Student: The target is a YhcH/YjgK/YiaL family protein from a Flavobacteriaceae bacterium: MIIDTLENSDLYVTLHPNFKKAFDYLKNTNFAILPSGRQEIEGDVIFAMVNKYDTNTPDVVQLEAHKKYIDVQYVYSGSETLGFLPLTKQTPSQAYDTENDFQLFEEKYDELTFKKGMFSILYPNDIHAPGLIDKTSEAVLKIVVKVLI

The starting minibinder has 71 residues: GLSRREARRRAKRMIRRNAYVANQYFGMTAEEVDRALAGNERLILRFLRKAIAKFPPLRRRAERYLEGLEQ

In silico complex, binder last:
């Protein structure tokens, strides 16, 4: 897992052929005026999801990991806690769903706080649960750029 | 079984607690989620049907709430 601020994104652009495109998109888009949902960058090779929601404590925290796409998750406004642990030998609680590109886990996890201007890069081995409360429930505008492996 | 009113109340709570999932996996916009939370039954039902079809951790409860709303 990589965690940094958008200002430092140049440190990571060589890690994948499409990371420069992902970070350029994040730097050059006014998300405040965009509707939530899918935004096209380059077909299914790289696209973005604009997420607007209030952070919450779910009844069951759903940890997820992806196999097809790398996530570049960027907090544009608000803050949230991300549940996190490395995928090593854990057995998924829900087997990999090829249509939705996730497998789900029920495990003990660590927490990280993401604030405005911060991003994470989540590889297939980065089990995570987004959208958790930092201190109190608050509105978050978060972008998930999906980068095909 | 759940009454229609109780099913609606529980479905709205589920939507509120899982708005990320609605945005990310169900193709529901923030505006559609807000309308569901305000009581738009068509959008509540859309969330429940997506949960049943696409998101196993919510499936059993979503089935119960859907049944209660369709009485």
């Amino acid at each position: 897992m990589i965690i940094d601020t958008l200002e430092n994104s140049d440190l990571y652009v060589t890690l994948h052929p499409n990371f420069k495109k992902a970070f350029d998109y994040l730097k050059n888009t006014n998300f405040a005026i965009l509707p939530s949902g899918r935004q096209e960058i380059e077909g299914d090779v790289i696209f973005a999801m604009v997420n607007k929601y209030d952070t919450n404590t779910p009844d069951v925290v759903q940890l997820e990991a992806h196999k097809k796409y790398i996530d570049v998750q960027y907090v544009y406004s608000g803050s949230e806690t991300l549940g996190f642990l490395p995928l090593t030998k854990q057995t998924p609680s829900q087997a990999y769903d090829t249509e939705n590109d996730f497998q789900l886990f029920e495990e003990k996890y660590d927490e990280l706080t993401f604030k405005k201007g911060m991003f994470s890069i989540l590889y297939p081995n980065d089990i995570h649960a987004p959208g958790l409360i930092d201190k109190t429930s608050e509105a978050v505008l978060k972008i998930v750029v999906k980068v095909l492996i | 079984g759940l009454s229609r009113r109780e099913a609606r109340r529980r479905a709205k709570r589920m939507i509120r607690r899982n708005a990320y999932v609605a945005n990310q996996y169900f193709g529901m916009t923030a505006e559609e989620v807000d309308r569901a939370l305000a009581g738009n039954e068509r959008l509540i039902l859309r969330f429940l049907r997506k949960a049943i079809a696409k998101f196993p951790p919510l499936r059993r409860r979503a089935e119960r709430y859907l049944e209660g709303l369709e009485q």

Where does it sit?

Tutor: Across target strands carrying Asn51, Lys52, Tyr53, Glu64 and Leu104, and loops carrying Ser36, Gln94, Phe102 and Pro130. All structures and outcomes here are a model's predictions, plausible but untested by experiment.

Student: What does the first trial, A30L, do?

Tutor: Predicted affinity is lower. Leucine still rests against the target's Lys52, but alanine's backbone hydrogen bond to target Ser36 is lost. Extra bulk may displace the binder's second helix, outweighing new hydrogen bonds elsewhere.

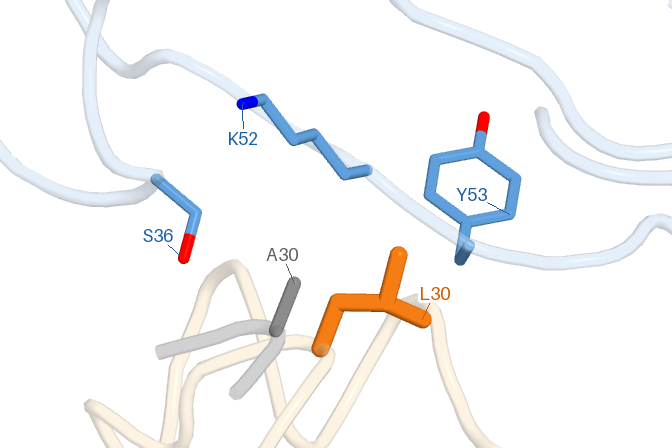
A30L near target Ser36 and Lys52, with the old side chain gray, the new one orange and target residues blue. Here and below, any dashes link polar atoms that lie close in one sampled model; the text goes by what most predictions agree on, which may be fewer bonds.

Student: And Y20L/N23Q?

Tutor: The pair is predicted to bind more tightly and becomes the working design. Both first-helix positions keep their target partners: Asn51, Tyr53 and Pro130 for leucine, Asn51 and the Lys52 backbone for glutamine. Binder Gln24 even loses contacts, so the interactions don't explain the gain.

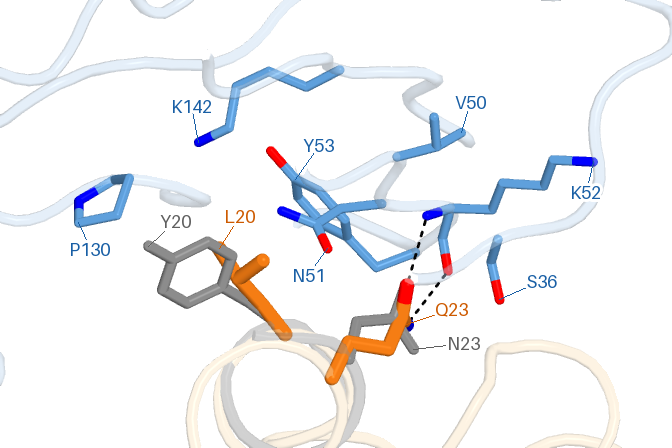
Y20L/N23Q beside target Asn51, Lys52, Tyr53 and Pro130.

Student: What about A19L/Y25K?

Tutor: It is expected to be a weaker binder than the working design. Leucine reaches target Tyr53 and Asp54, and lysine replaces tyrosine's hydrogen bond to target Glu64 with a salt bridge. Packing thins elsewhere, though, and charge may not compensate for the missing ring.

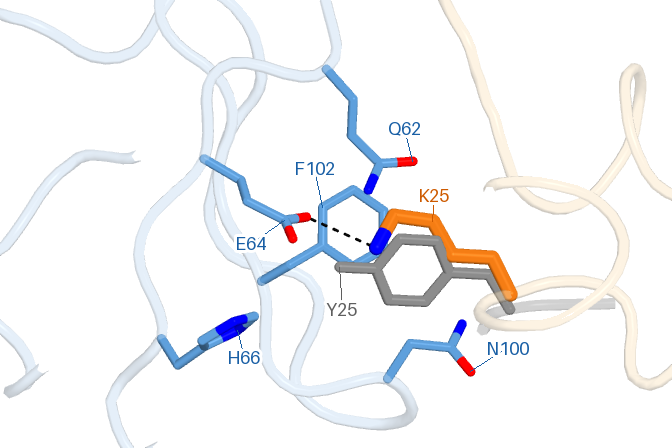
Y25K among target Gln62, Glu64 and Phe102.

Student: How does F55M fare?

Tutor: Predicted affinity is much lower. Phenylalanine in this binder loop lies against the target's Phe102 and Leu104. Methionine only grazes target Gln62 and Leu104, probably leaving that hydrophobic patch poorly covered.

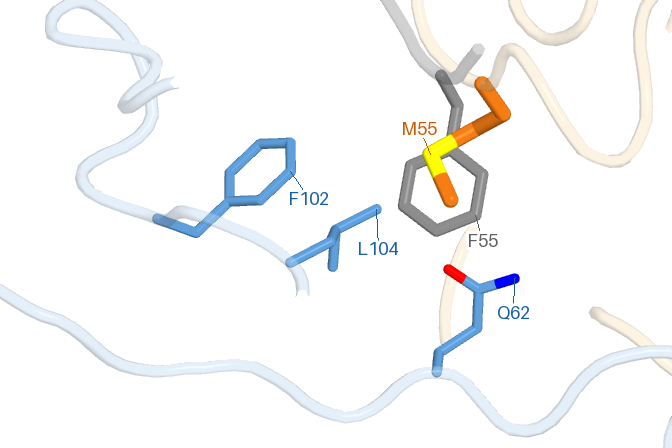
F55M facing target Gln62, Phe102 and Leu104.

Student: And K54V?

Tutor: It is more likely to bind, by the model, and is kept. The third helix gives up a salt bridge to target Glu99, and valine merely brushes the surrounding loop. Binder Gln24, however, gains a hydrogen bond to target Glu64, suggesting better overall seating.

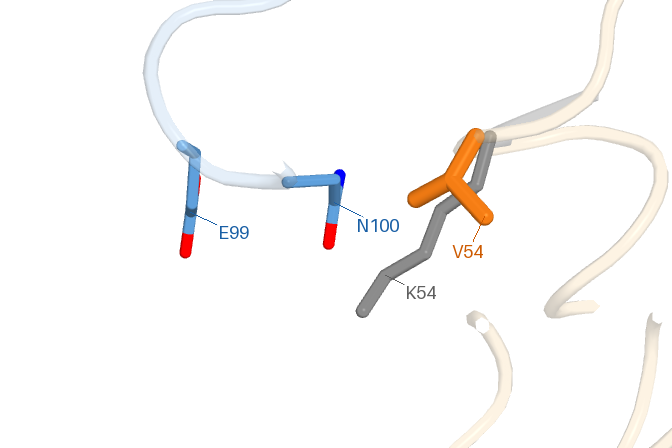
K54V near target Glu99 and Asn100.

Student: What happens with Q23V/E31R?

Tutor: Binding is far less likely, by the model, which cannot place this variant reliably. Binder Glu31 hardly met the target, whereas Gln23 bonded to the target's Lys52 backbone. Valine's side chain cannot do that, a possible cause, though neither mutation is isolated.

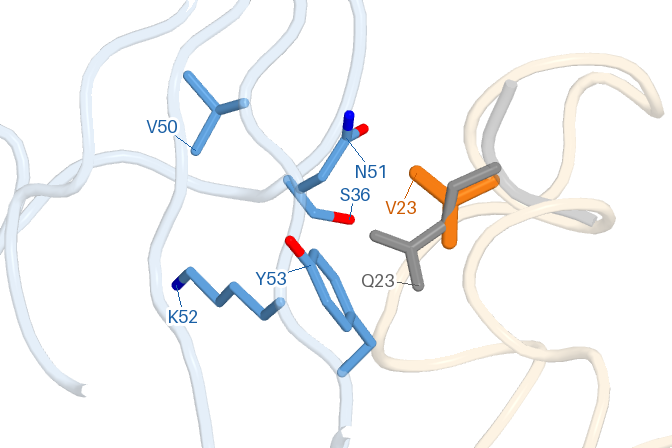
Q23V laid onto the earlier pose, near target Asn51 and Lys52.

Student: And A19F/Y25A/P56V?

Tutor: A much weaker binder is expected, with no dependable pose. The mutations remove the tyrosine contacting target Glu64 and Phe102 and the proline against target Gln94, while adding bulk near target Tyr53. Any of these could contribute.

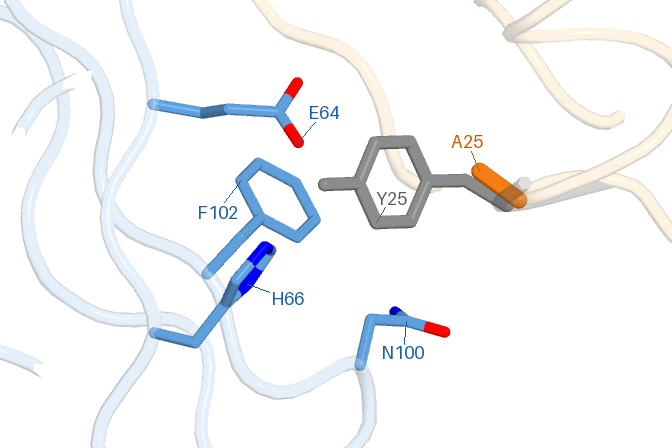
Y25A laid onto the earlier pose, near target Glu64 and Phe102.

Student: What does A30E do?

Tutor: It is predicted to bind much more weakly. Contacts with target Ser36 and Lys52 survive, but binder Gln24 lets go of target Glu64, and binder Phe55 of target Phe102. As with leucine, a larger side chain here may disturb the seating.

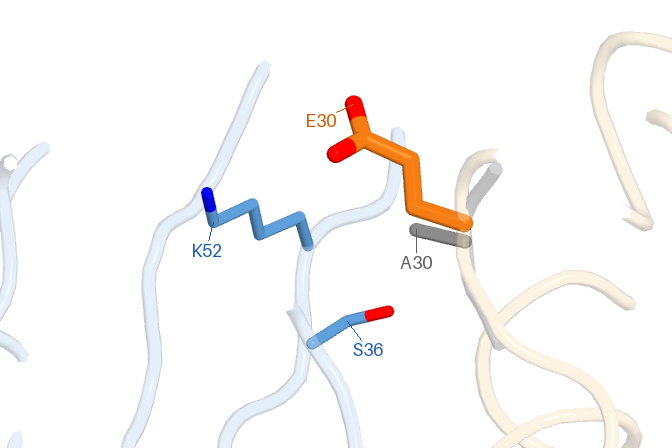
A30E beside target Ser36 and Lys52.

Student: How about V21T/F55M/P56R?

Tutor: Predicted affinity is higher, and all three join the working design. Where proline simply leaned on target Gln94, arginine adds a hydrogen bond to the target's Ser93 backbone, and its own backbone bonds to that Gln94. Binder Val54 now engages target Gln94 and Phe102, while position 21 still makes no lasting contact. Methionine, unfavorable alone earlier, here covers target Phe102 and Leu104. The new bonds may hold it in place, but no single mutation can take the credit.

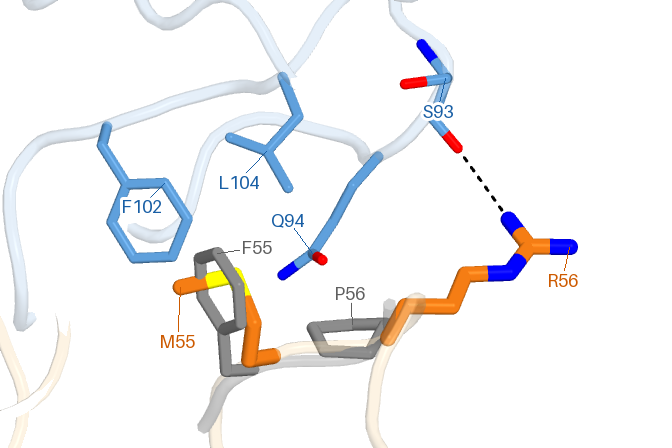
F55M/P56R with target Ser93, Gln94, Phe102 and Leu104.

Student: And Q23S?

Tutor: Weaker binding is predicted. Serine hydrogen-bonds to target Asn51 but loses glutamine's packing there and its bond to the target's Lys52 backbone, probably for lack of reach. Binder Gln24 also releases target Glu64.

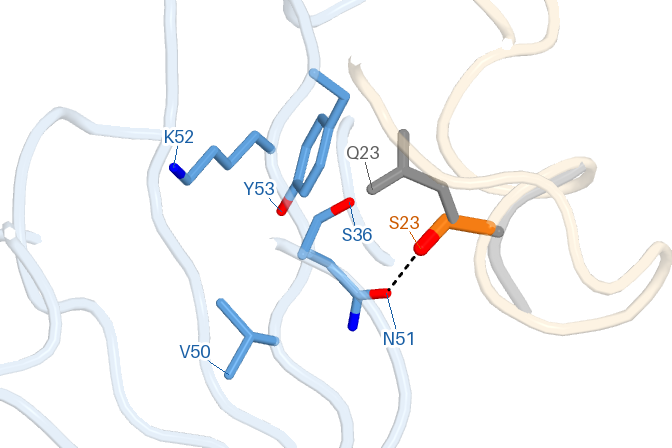
Q23S beside target Asn51 and Lys52.

Student: What about Y25L/E31N?

Tutor: Predicted affinity is far lower. Leucine still meets target Phe102, but neither it nor binder Gln24 holds target Glu64. Asparagine also drops the hydrogen bond that glutamate makes to target Ser36, so both mutations may cost something.

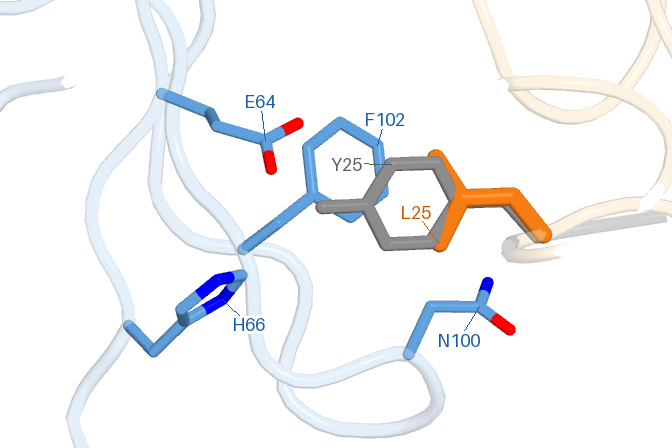
Y25L near target Glu64 and Phe102.

Student: And Y25F?

Tutor: Predicted affinity is about the same, so the working design keeps tyrosine. Phenylalanine loses the hydrogen bond to target Glu64 but still presses against it and target Phe102. That suggests the ring matters more than the hydroxyl.

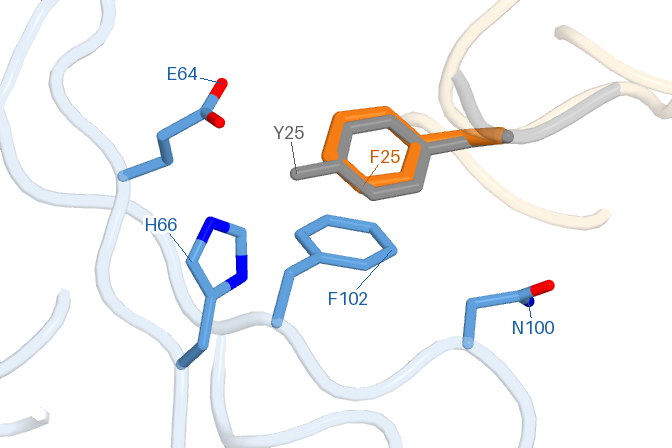
Y25F near target Glu64 and Phe102.

Student: What comes of A19G?

Tutor: This is expected to be a weaker binder. Alanine's faint touch on target Tyr53 disappears, as does the bond from binder Gln24 to target Glu64. Glycine's flexibility may loosen the first helix.

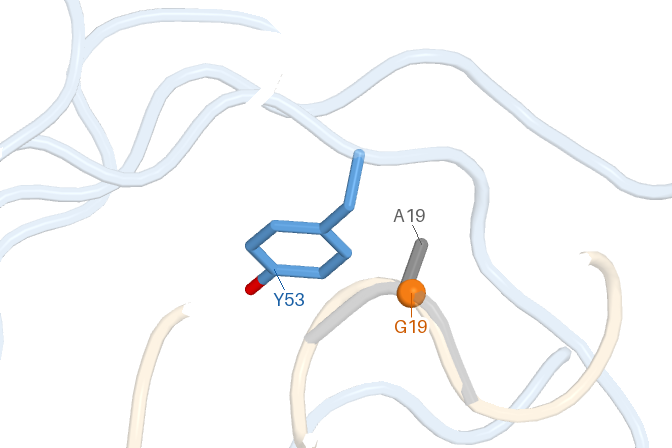
A19G beside target Tyr53.

Student: And Q23F/Q24Y/T29D?

Tutor: By the model, it is much less likely to bind, and its placement is uncertain. The two glutamines bonded to the target's Lys52 backbone and Glu64, and large rings may not fit there. The effect of aspartate near target Ser36 cannot be separated out.

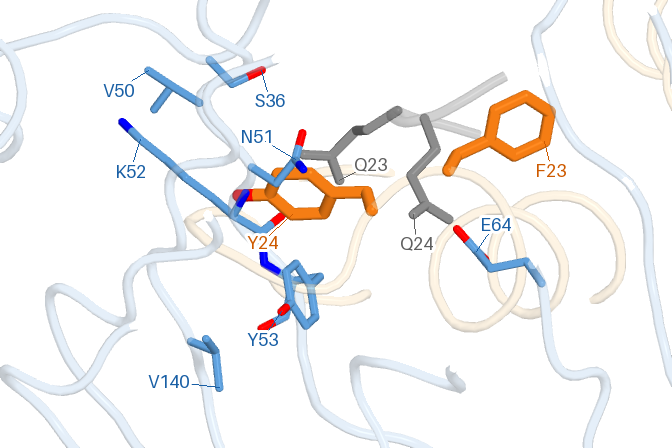
Q23F/Q24Y laid onto the earlier pose, near target Asn51, Lys52 and Glu64.

Student: How does M14F/L20Y/V54K do?

Tutor: Much weaker binding is predicted. Tyrosine lacks leucine's packing on target Asn51, lysine lacks valine's on target Phe102, and binder Gln24 switches from target Glu64 to Asn51. New salt bridges to target Asp59 apparently don't compensate. Binder position 14 has no stable target contact either way, but could affect folding.

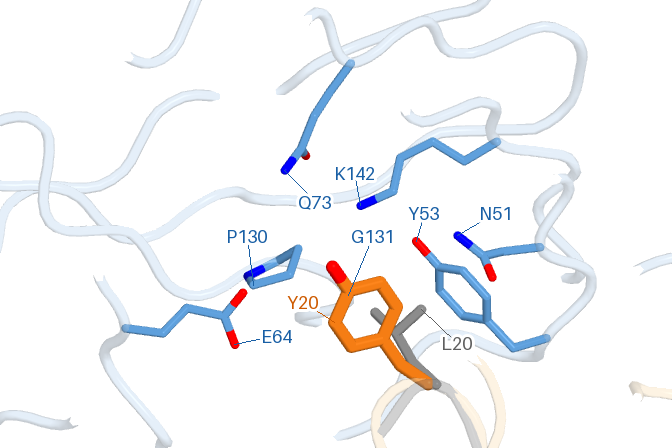
L20Y among target Asn51, Tyr53 and Pro130.

Student: What about Q23Y/Y25F/P57H?

Tutor: A far weaker binder is expected, and no trustworthy pose emerges. Y25F alone was neutral, so suspicion falls on replacing the glutamine against target Asn51 and Lys52, or the proline against target Gln62 and Leu104.

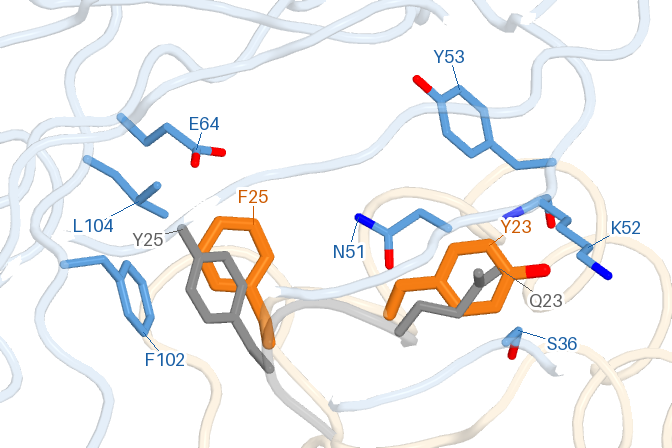
Q23Y/Y25F laid onto the earlier pose, near target Asn51, Lys52, Glu64 and Phe102.

Student: And R17Y/Q24E?

Tutor: Predicted affinity is much lower. Arginine's hold on target Asn56 and glutamine's bond to target Glu64 vanish, neither replacement finds a lasting partner, and the binder shifts. Repulsion between the new glutamate and target Glu64 may contribute.

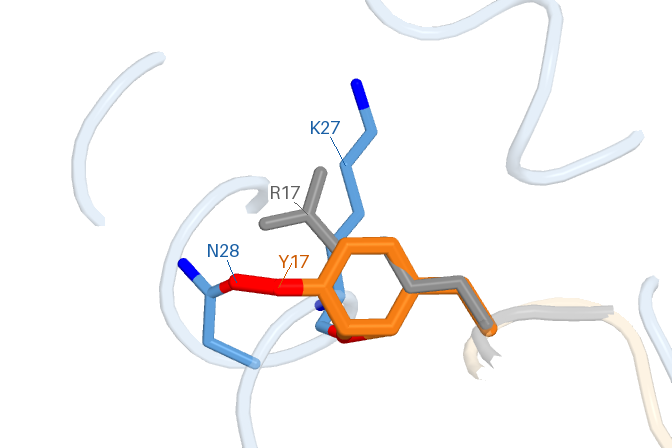
R17Y with the old binder laid onto the new pose, near target Lys27 and Asn28.

Student: Which design is best overall?

Tutor: The one carrying Y20L/V21T/N23Q/K54V/F55M/P56R, with a confidently modelled interface and much higher predicted affinity than the start: GLSRREARRRAKRMIRRNALTAQQYFGMTAEEVDRALAGNERLILRFLRKAIAVMRPLRRRAERYLEGLEQ

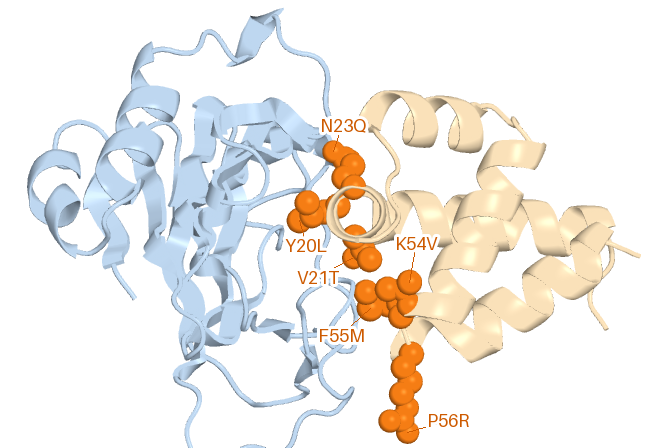
The final complex, with the target pale blue, the binder pale orange and side chains that differ from the start as orange spheres.

Student: So what does this target want from a binder?

Tutor: On the binder's first helix, the predictions favor Arg17 against target Asn56, hydrophobic Leu20 against target Tyr53 and Pro130, and an aromatic ring at 25 against target Glu64 and Phe102. They favor long, neutral amides at binder positions 23 and 24, bonding to the target's Lys52 backbone and Glu64.

Further along, they favor a small binder Ala30 beside target Ser36. The binder's Val54, Met55 and Pro57 cover target Phe102 and Leu104, with its Arg56 bonding to target Ser93 and Gln94.

They argue against glycine at binder position 19, short or aromatic residues at 23, an acid at 24, losing the ring at 25, bulk at 30, and Met55 without its accompanying mutations. Several of these lessons come from combined mutations, so they are less certain for any one position.